# Designing a minibinder for a DUF4375 protein

The target is a DUF4375 domain-containing protein from a Paenibacillus species.

Target sequence: MELTLNKRKHLLLDYINMNLPSEARAIFEQHVQNDQAAIQVYWQWKGLTLEAYMLMINGIHPVSDAGYSLGKRWDSFVRYATKEKQEMREAYRISYEEKEHWPEEDRFLTEYCEHFIEEAHRHFLESEAEGA

Starting binder sequence: SREEEIEKFLKEYKKFLKDIVLDIRENPKDKKIKKELSKEFLEIINKFSEAIKNLFDEEELEEFVEITDEYRDLLEELIYESEEEEEEERRRR

Structure prediction before any mutation:
């Protein structure tokens, strides 16, 4: 099976078009339309999620050095993807809640890894708060 | 089983790399954009590879490295081709 750049771009835009109120859809279109940054968001998300999957295969706990490293990079990714704007966070939250419309492999990866990633991210945040 | 999970991981990983590299190759709007995308994805692959390479058994690692090197080589070829064309453009000036 071959996937094209247009298909990958449209995956993100299709979620926006199919699942968001018009206001939230306008926010995504303003920030990700025809945008190399949209591709980067998908690339980084997929890489981090595959890393979480591999950590889980190896039985590594999210509260660990590897979990801290993943959590740190996930935190940076979230800041990049949301542009540190609350409306973008809300738009991504809405997209996640409608993940039944995602391609099957991305939905399953997210569902399989989401709790691990959440715990790893929390581990990073708690470690930073204690070390500060 | 671990063997089945690793096999699925490597298939998904290879599909991910292949789809992105082919998209970069097949969709050159601008040679500078192709070069930048290739460098950006190469950086992602390198960071990802370093994060997980020690999680594989020796045989698994050999396959992981083989897949990774194949697509790194393709990305480096795309970067080199773009740089050659930029150099030729400068010489014509």
């Amino acid at each position: 099976m071959e996937l094209t750049l247009n298909k990958r771009k449209h995956l993100l835009l299709d979620y926006i078009n199919m699942n968001l109120p018009s206001e939230a859809r306008a926010i995504f279109e303003q920030h990700v339309q025809n945008d190399q940054a949209a591709i980067q968001v998908y690339w980084q998300w997929k890489g981090l999620t595959l890393e979480a999957y591999m950590l889980m295969i190896n039985g590594i706990h999210p509260v660990s050095d590897a979990g801290y490293s993943l959590g740190k990079r996930w935190d940076s990714f979230v800041r990049y993807a949301t542009k540190e704007k609350q409306e973008m966070r809300e738009a991504y939250r809405i997209s996640y809640e409608e993940k039944e419309h995602w391609p099957e492999e991305d939905r399953f990866l997210t569902e399989y890894c989401e709790h691990f990633i959440e715990e790893a991210h929390r581990h990073f945040l708690e470690s930073e708060a204690e070390g500060a | 089983s671990r063997e089945e999970e690793i096999e699925k991981f490597l298939k998904e990983y290879k599909k991910f790399l292949k789809d992105i590299v082919l998209d970069i190759r097949e969709n050159p709007k601008d040679k500078k954009i192709k070069k930048e995308l290739s460098k950006e994805f190469l950086e992602i692959i390198n960071k990802f590879s370093e994060a997980i390479k020690n999680l594989f058994d020796e045989e698994e690692l050999e396959e992981f490295v083989e897949i990774t090197d194949e697509y790194r080589d393709l990305l480096e070829e795309l970067i080199y081709e773009s740089e050659e064309e930029e150099e030729e453009e400068r010489r014509r000036r």

All complexes here are computed models, and every binding outcome is a prediction, not a measurement.

## Helix 1 and the surface around target Trp43

Step 1 makes substitutions Y13W, F16I, D19A and F41L in the starting binder, our first working design. Binder Phe16 rests on target Trp43 and Lys46, and Phe41 on Trp43, while Tyr13 and Asp19 only graze target Leu50 and Arg8, respectively. How does predicted affinity change?

It falls sharply, so the working design stays. Ile16 and Leu41 keep the same partners, Trp13 still grazes Leu50, and Ala19 brushes target Leu12, but binder Ile24 and Leu37 lose Trp43. Smaller side chains may cover that broad ring less well, though no single substitution can be blamed.

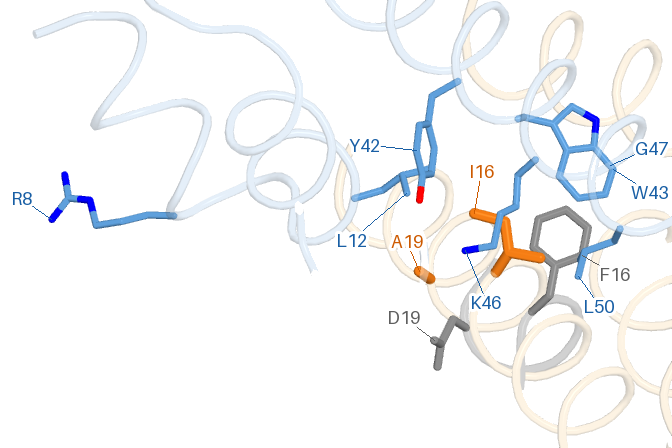
F16I and D19A near target Arg8, Leu12, Trp43 and Lys46, with old side chains gray, new ones orange and target residues blue. Throughout, dashed lines are the polar contacts of just the one model drawn; the discussion ignores those that don't recur across predictions.

Step 2 combines R2F, E5V, I20L and I44L. Binder Arg2 hydrogen-bonds to target Asn58, Glu5 lies against target Ile57, and both isoleucines touch target Trp43. Is this variant expected to bind less well than the working design?

Yes, predicted binding is much weaker, and the set is dropped. The binder shifts position, and none of the new residues holds a steady contact. Binder Ile6 also loses Ile57, while Ile24 and Leu37 lose Trp43. Disturbing both patches together may be what dislodges it.

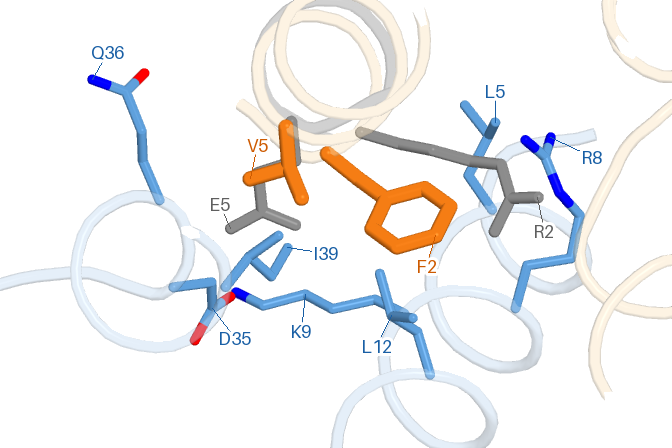
R2F and E5V, with the old binder laid onto the new pose, and target Leu5, Arg8, Lys9, Gln36 and Ile39.

Step 3 introduces E5F, I6P, K15D and D23H. Binder Glu5 touches target Ile57, and Ile6 touches Met54 and Ile57. Binder Lys15 forms a salt bridge with target Glu105 and sits near the like-charged Arg8, which Asp23 skims. Is this variant predicted to bind more tightly or more loosely?

Far more loosely, and it is discarded. No reliable pose emerges, so explanations are guesses: proline tends to disrupt a helix, and Asp15 could repel Glu105.

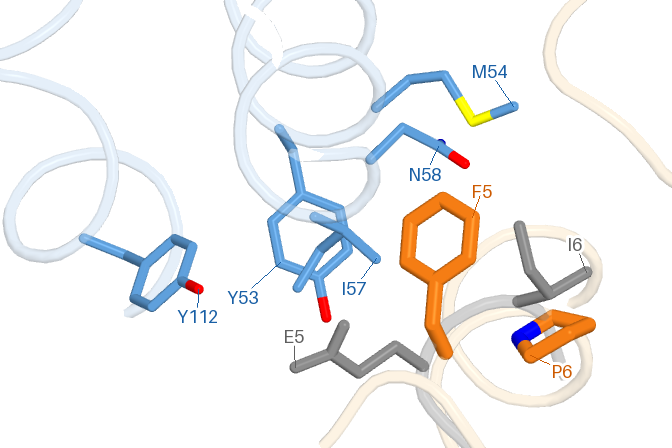
E5F and I6P beside target Tyr53, Met54, Ile57 and Asn58.

Step 4 tries K8R alone. Binder Lys8 makes only glancing contact with target Tyr53. What happens to predicted affinity?

It holds steady, and Lys8 stays. Arg8 settles against target Phe108, as suits a flat guanidinium group beside an aromatic ring, and binder Glu5 gains a hydrogen bond to target Tyr112. These additions apparently count for little here.

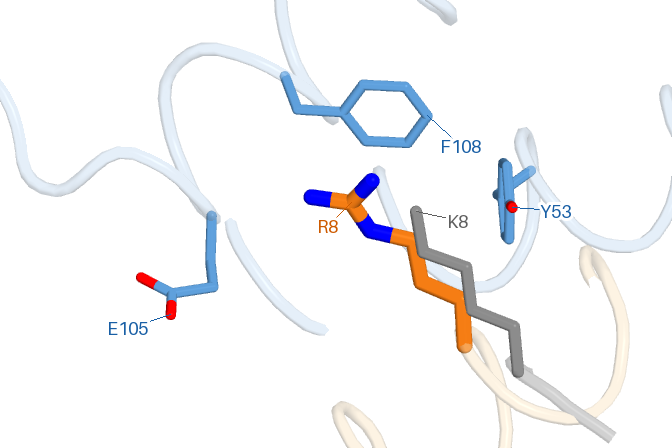
K8R with target Tyr53, Glu105 and Phe108.

Step 5 brings together R2Y, F9L, I24V and F41E. Binder Arg2 bonds to target Asn58, Phe9 nestles against target Leu50, Tyr53 and Met54, and Ile24 and Phe41 meet target Trp43. Should we expect this variant to bind less well?

Yes, by a wide margin, so it is set aside. The model cannot place the binder with confidence. Shrinking Phe9 and putting a charge beside Trp43 could each spoil nonpolar packing, but their effects cannot be separated from the rest.

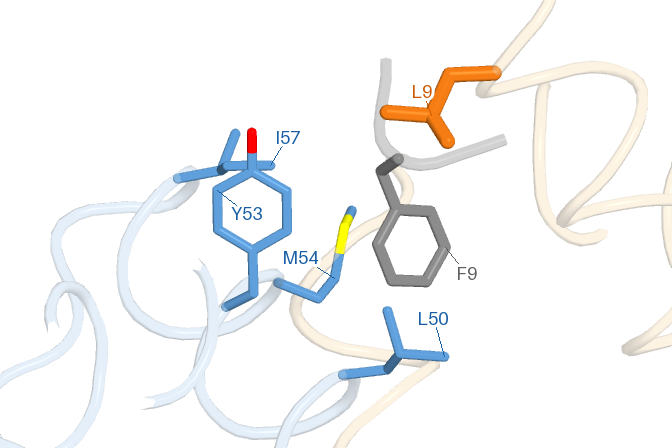
F9L, with the variant laid onto the earlier design's pose, beside target Leu50, Tyr53, Met54 and Ile57.

Step 6 makes E5D, shortening the binder glutamate that leans on target Ile57. Is the predicted binding tighter or looser?

Neither, and the working design is unchanged. Asp5 still reaches Ile57, which suggests that this contact does not need the longer side chain.

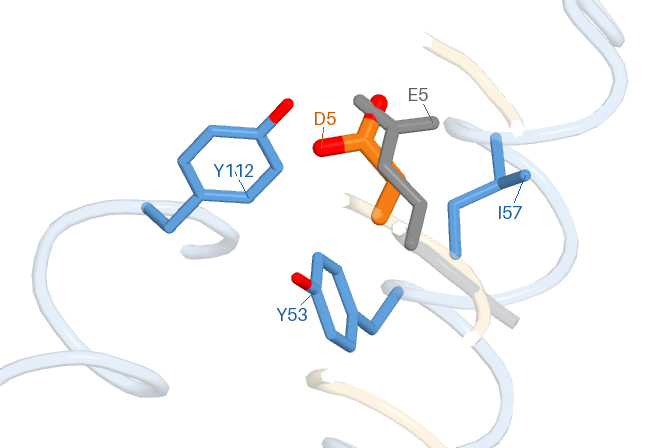
E5D near target Tyr53, Ile57 and Tyr112.

## Around target Glu51 and across the binder's helices

Step 7 makes F48L in helix 2, where binder Phe48 lies across target Gly47, Leu50 and Glu51. Which way does predicted affinity move?

It rises, and this variant becomes the working design. Leu48 keeps Leu50 and Glu51 but leaves Gly47, and binder Leu55 gains target Ile60. Hydrogen bonds from binder Glu40 to target Gln36 and from binder Leu55 to target Asn58 disappear. The contacts do not readily explain the gain; perhaps the smaller side chain lets the helices sit together more comfortably.

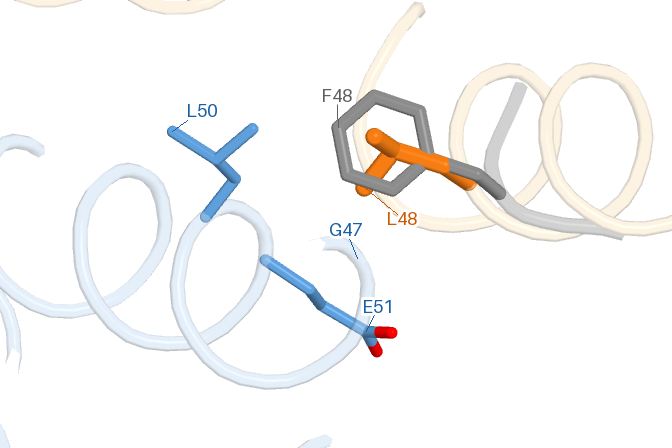
F48L against target Gly47, Leu50 and Glu51.

Step 8 tests S82A in helix 3, where binder Ser82 has no lasting contact with the target. Is the variant expected to bind less well?

No, comparable binding is predicted, and Ser82 remains. Ala82 makes no steady contact either. Alanine generally favors helices, but that brings no evident benefit at this distance from the interface.

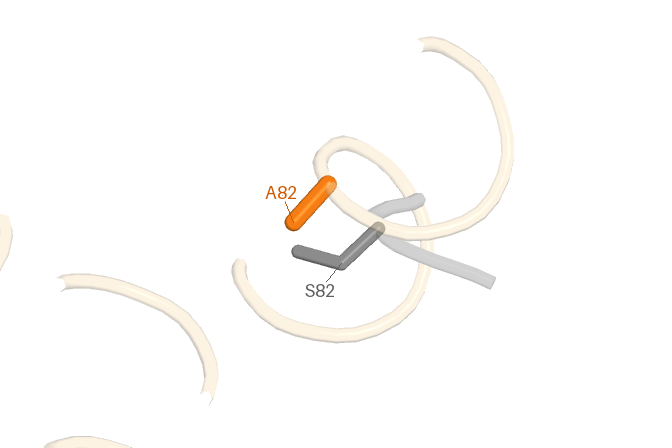
S82A, with no target residue close enough to be drawn.

Step 9 joins E5K, K8R, I44A and A51N. In the working design, binder Glu5 touches target Ile57, Lys8 now touches Phe108, Ile44 touches Trp43, and Ala51 touches Glu51. Is the variant modeled as a tighter or a looser binder?

Tighter, and all four substitutions are carried forward. Lys5 keeps Ile57 and adds a backbone hydrogen bond with target Tyr53. Arg8 keeps Phe108 and forms a salt bridge with target Glu104, while Asn51 hydrogen-bonds to target Glu51. Binder Lys15 regains its bridge to target Glu105, and Arg2 picks up Ile57. Meanwhile Ala44 only brushes Trp43, binder Ile24 loses it, and Leu48 loses target Leu50.

A more positive helix 1 plausibly suits the target's glutamates, and the new polar contacts may outweigh the lost packing. Yet K8R alone was neutral in step 4, so the credit belongs to the set.

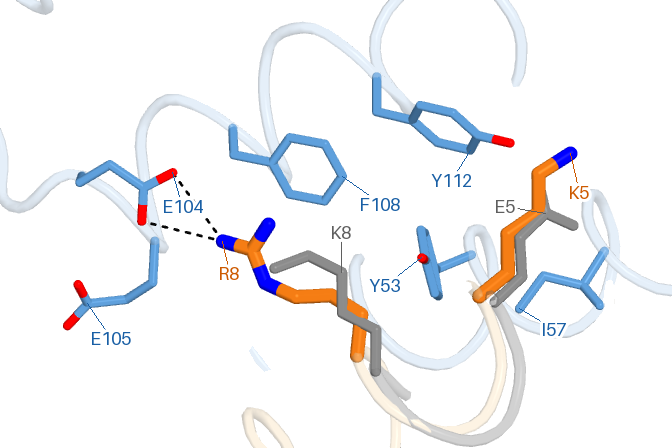
E5K and K8R with target Tyr53, Ile57, Glu104, Glu105 and Phe108.

## The edges of the interface

Step 10 makes E26Y near the end of helix 1, where binder Glu26 has no steady target partner. How does predicted affinity respond?

It stays level, and the substitution is not kept. Tyr26 reaches target Leu5, but this peripheral contact may be too exposed to add much.

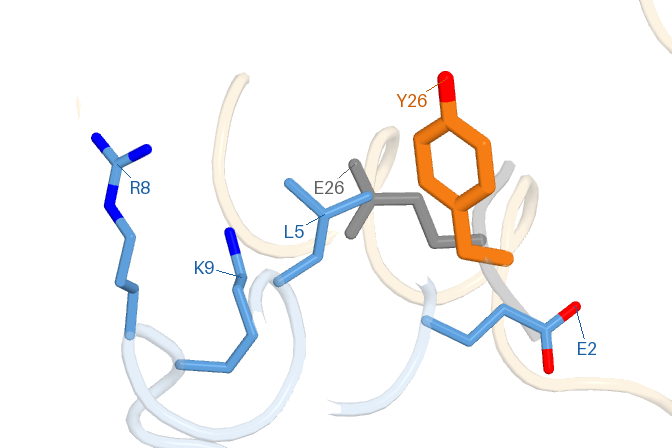
E26Y near target Glu2, Leu5, Arg8 and Lys9.

Step 11 tries L37I. Binder Leu37 sits against target Gln36, Gln40 and Trp43. Would its branched isomer be expected to bind less well?

No, about equally well, so Leu37 stays. Ile37 keeps Gln36 and Trp43 while giving up Gln40, suggesting that exact shape matters little here.

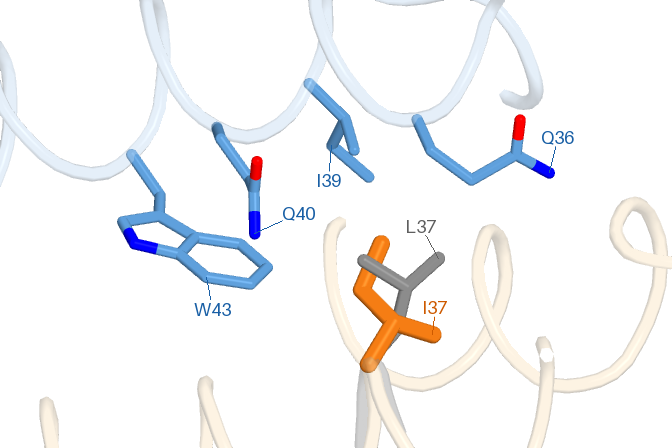
L37I with target Gln36, Ile39, Gln40 and Trp43.

Step 12 makes L37A, trimming the same binder leucine that meets target Gln36, Gln40 and Trp43. Is binding predicted to tighten or loosen?

Neither, and Leu37 again remains. Ala37 scarcely reaches Gln36 and Trp43. Binder Ile20 and Asp23 lose target Ile39, Asp23 finds target Leu12, and Lys15 stops resting on target Glu105. With both isoleucine and alanine tolerated, position 37 appears to contribute little.

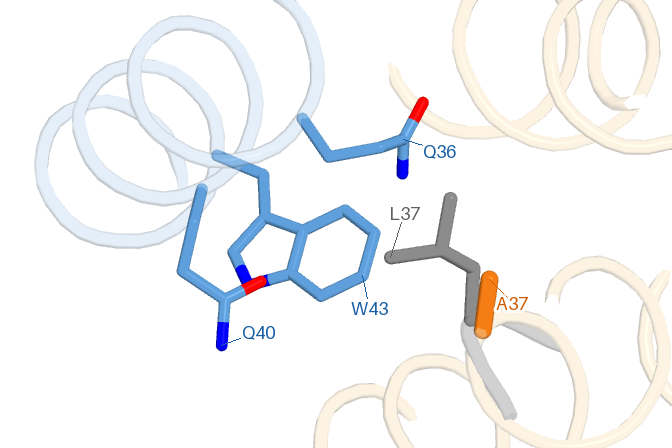
L37A with target Gln36, Gln40 and Trp43.

Step 13 makes L55F. Binder Leu55 contacts target Met54, Leu55 and Asn58, and in the working design it again has a backbone hydrogen bond with Asn58. What becomes of predicted affinity?

It barely moves, and the leucine is retained. Phe55 keeps those neighbors and adds target Ile60, but the hydrogen bond goes and binder Arg2 slips off target Ile57. The gains and losses may cancel.

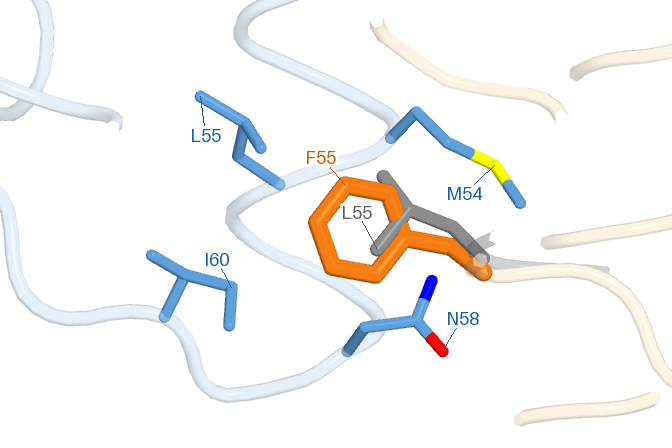
L55F among target Met54, Leu55, Asn58 and Ile60.

Step 14 tests K29R in the loop after helix 1, where binder Lys29 holds no steady target contact. Is binding predicted to weaken?

No, similar binding is expected, and the working design stands. Arg29 forms a salt bridge with target Asp35, but an exposed ion pair competes with water and probably yields little.

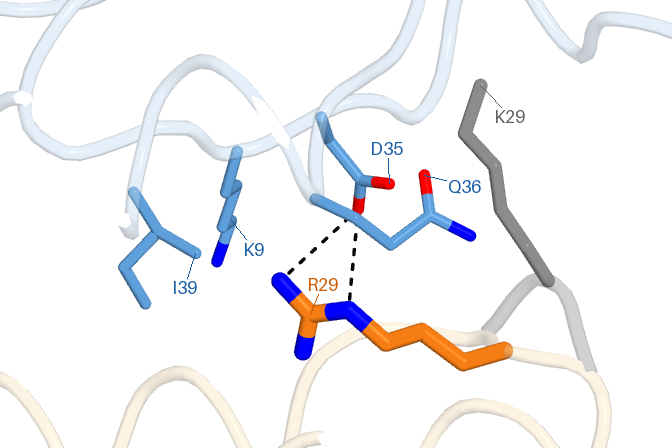
K29R near target Lys9, Asp35, Gln36 and Ile39.

## The surface from target Ile39 to Leu50

Step 15 combines R8Y, F16Q, E40A and I52V. Binder Arg8 pairs with target Glu104 and lies on Phe108, while Phe16 spans target Trp43, Lys46, Gly47 and Leu50. Binder Glu40 bonds to target Gln40 and touches Trp43, and Ile52 meets target Glu51 and Met54. Is the predicted binding tighter or looser?

Much looser, so none is kept. Tyr8 trades the salt bridge for packing on target Tyr53, Phe108 and Leu109 and a hydrogen bond to the Glu105 backbone. Gln16 touches Tyr42, Trp43 and Lys46 but abandons Gly47 and Leu50. Ala40 hardly reaches Gln40, Val52 keeps its partners, and binder Glu12 gains a salt bridge with Lys46. Replacing a central aromatic ring with a polar group is a plausible cause, though it is not tested alone.

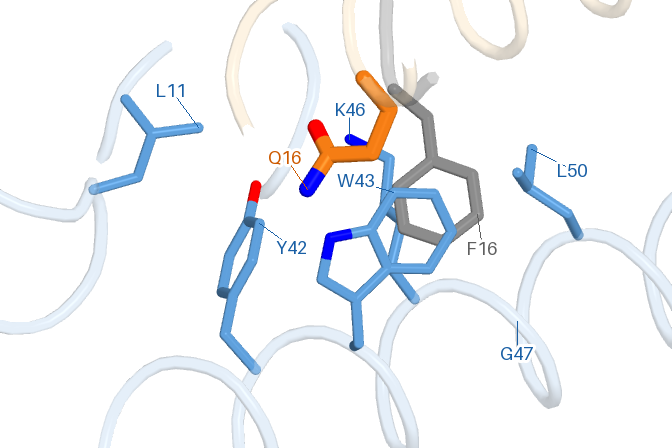
F16Q with target Tyr42, Trp43, Lys46, Gly47 and Leu50.

Step 16 makes D23S. Binder Asp23 hydrogen-bonds to the backbone of target Leu11 and rests on target Ile39. How is predicted affinity affected?

It is about the same, and Asp23 stays. Ser23 only skims both partners, and binder Lys15 loses its packing on target Glu105. The Leu11 bond seems dispensable, perhaps because water can replace it.

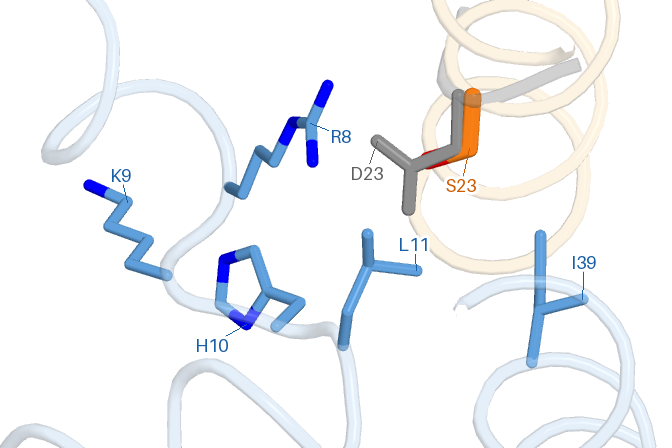
D23S near target His10, Leu11 and Ile39.

Step 17 tries I20V, shortening a binder side chain that fits against target Ile39, Tyr42 and Trp43. Would one expect a loss of binding?

No, binding is predicted to be comparable, and Ile20 remains. Val20 keeps the same partners and binder Phe16 gains Tyr42, although Lys15 again loses its packing on target Glu105. A smaller branched hydrophobe apparently serves as well.

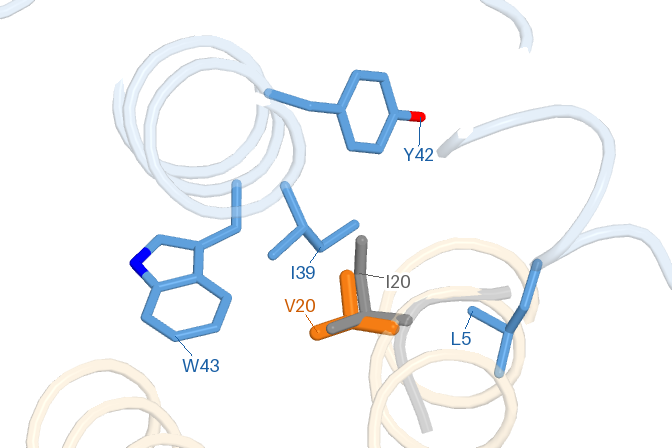
I20V against target Ile39, Tyr42 and Trp43.

Step 18 makes D23A, replacing the binder aspartate that bonds to target Leu11 and touches Ile39. Is the variant predicted to be a tighter or a looser binder?

Neither, so the working design is kept. Ala23 touches Ile39 without the hydrogen bond, which, like the serine result, suggests that this bond matters little.

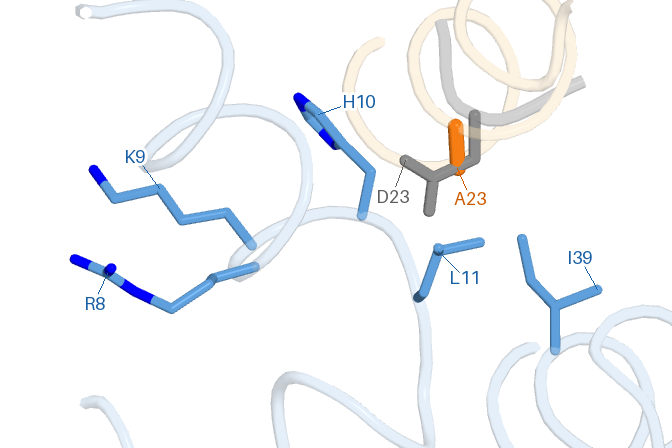
D23A near target His10, Leu11 and Ile39.

## What this target wants from a binder

The best design comes from step 9 and carries E5K, K8R, I44A, F48L and A51N. It is predicted to bind better than the start, with a confidently modeled interface.

Final binder sequence: SREEKIERFLKEYKKFLKDIVLDIRENPKDKKIKKELSKEFLEAINKLSENIKNLFDEEELEEFVEITDEYRDLLEELIYESEEEEEEERRRR

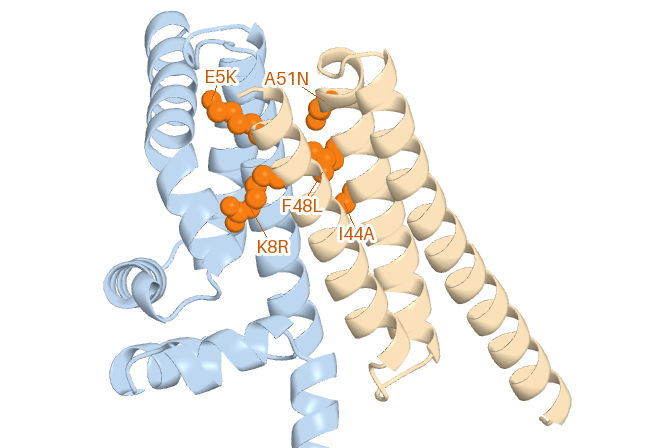
The whole final complex, with the target pale blue, the binder pale orange and side chains that differ from the start as orange spheres.

The predictions favor nonpolar cover for two target patches. Binder Phe16, Phe41 and a branched hydrophobe at 20 surround target Trp43. Binder Ile6, Phe9, Ile52, Leu55 and Phe56 gather around target Met54, with Phe9 reaching Leu50 and Tyr53. Between the patches, leucine is favored over phenylalanine at binder position 48, the only gain traced to a single substitution.

Around this core, the predictions favor a combination of Lys5, Arg8, Ala44 and Asn51 in the binder. Its Arg8 and Lys15 pair with target Glu104 and Glu105, while Asn51 and Arg2 hydrogen-bond to target Glu51 and Asn58. Binder positions 23 and 37 tolerate small side chains, and extra contacts from 26 or 29 bring no predicted gain.

The predictions argue against sets of substitutions that remove the rings at binder positions 9, 16 or 41, replace Arg2, or put proline in helix 1 and an acid opposite target Glu105. Each of these changes appears only alongside others, so its individual cost remains uncertain.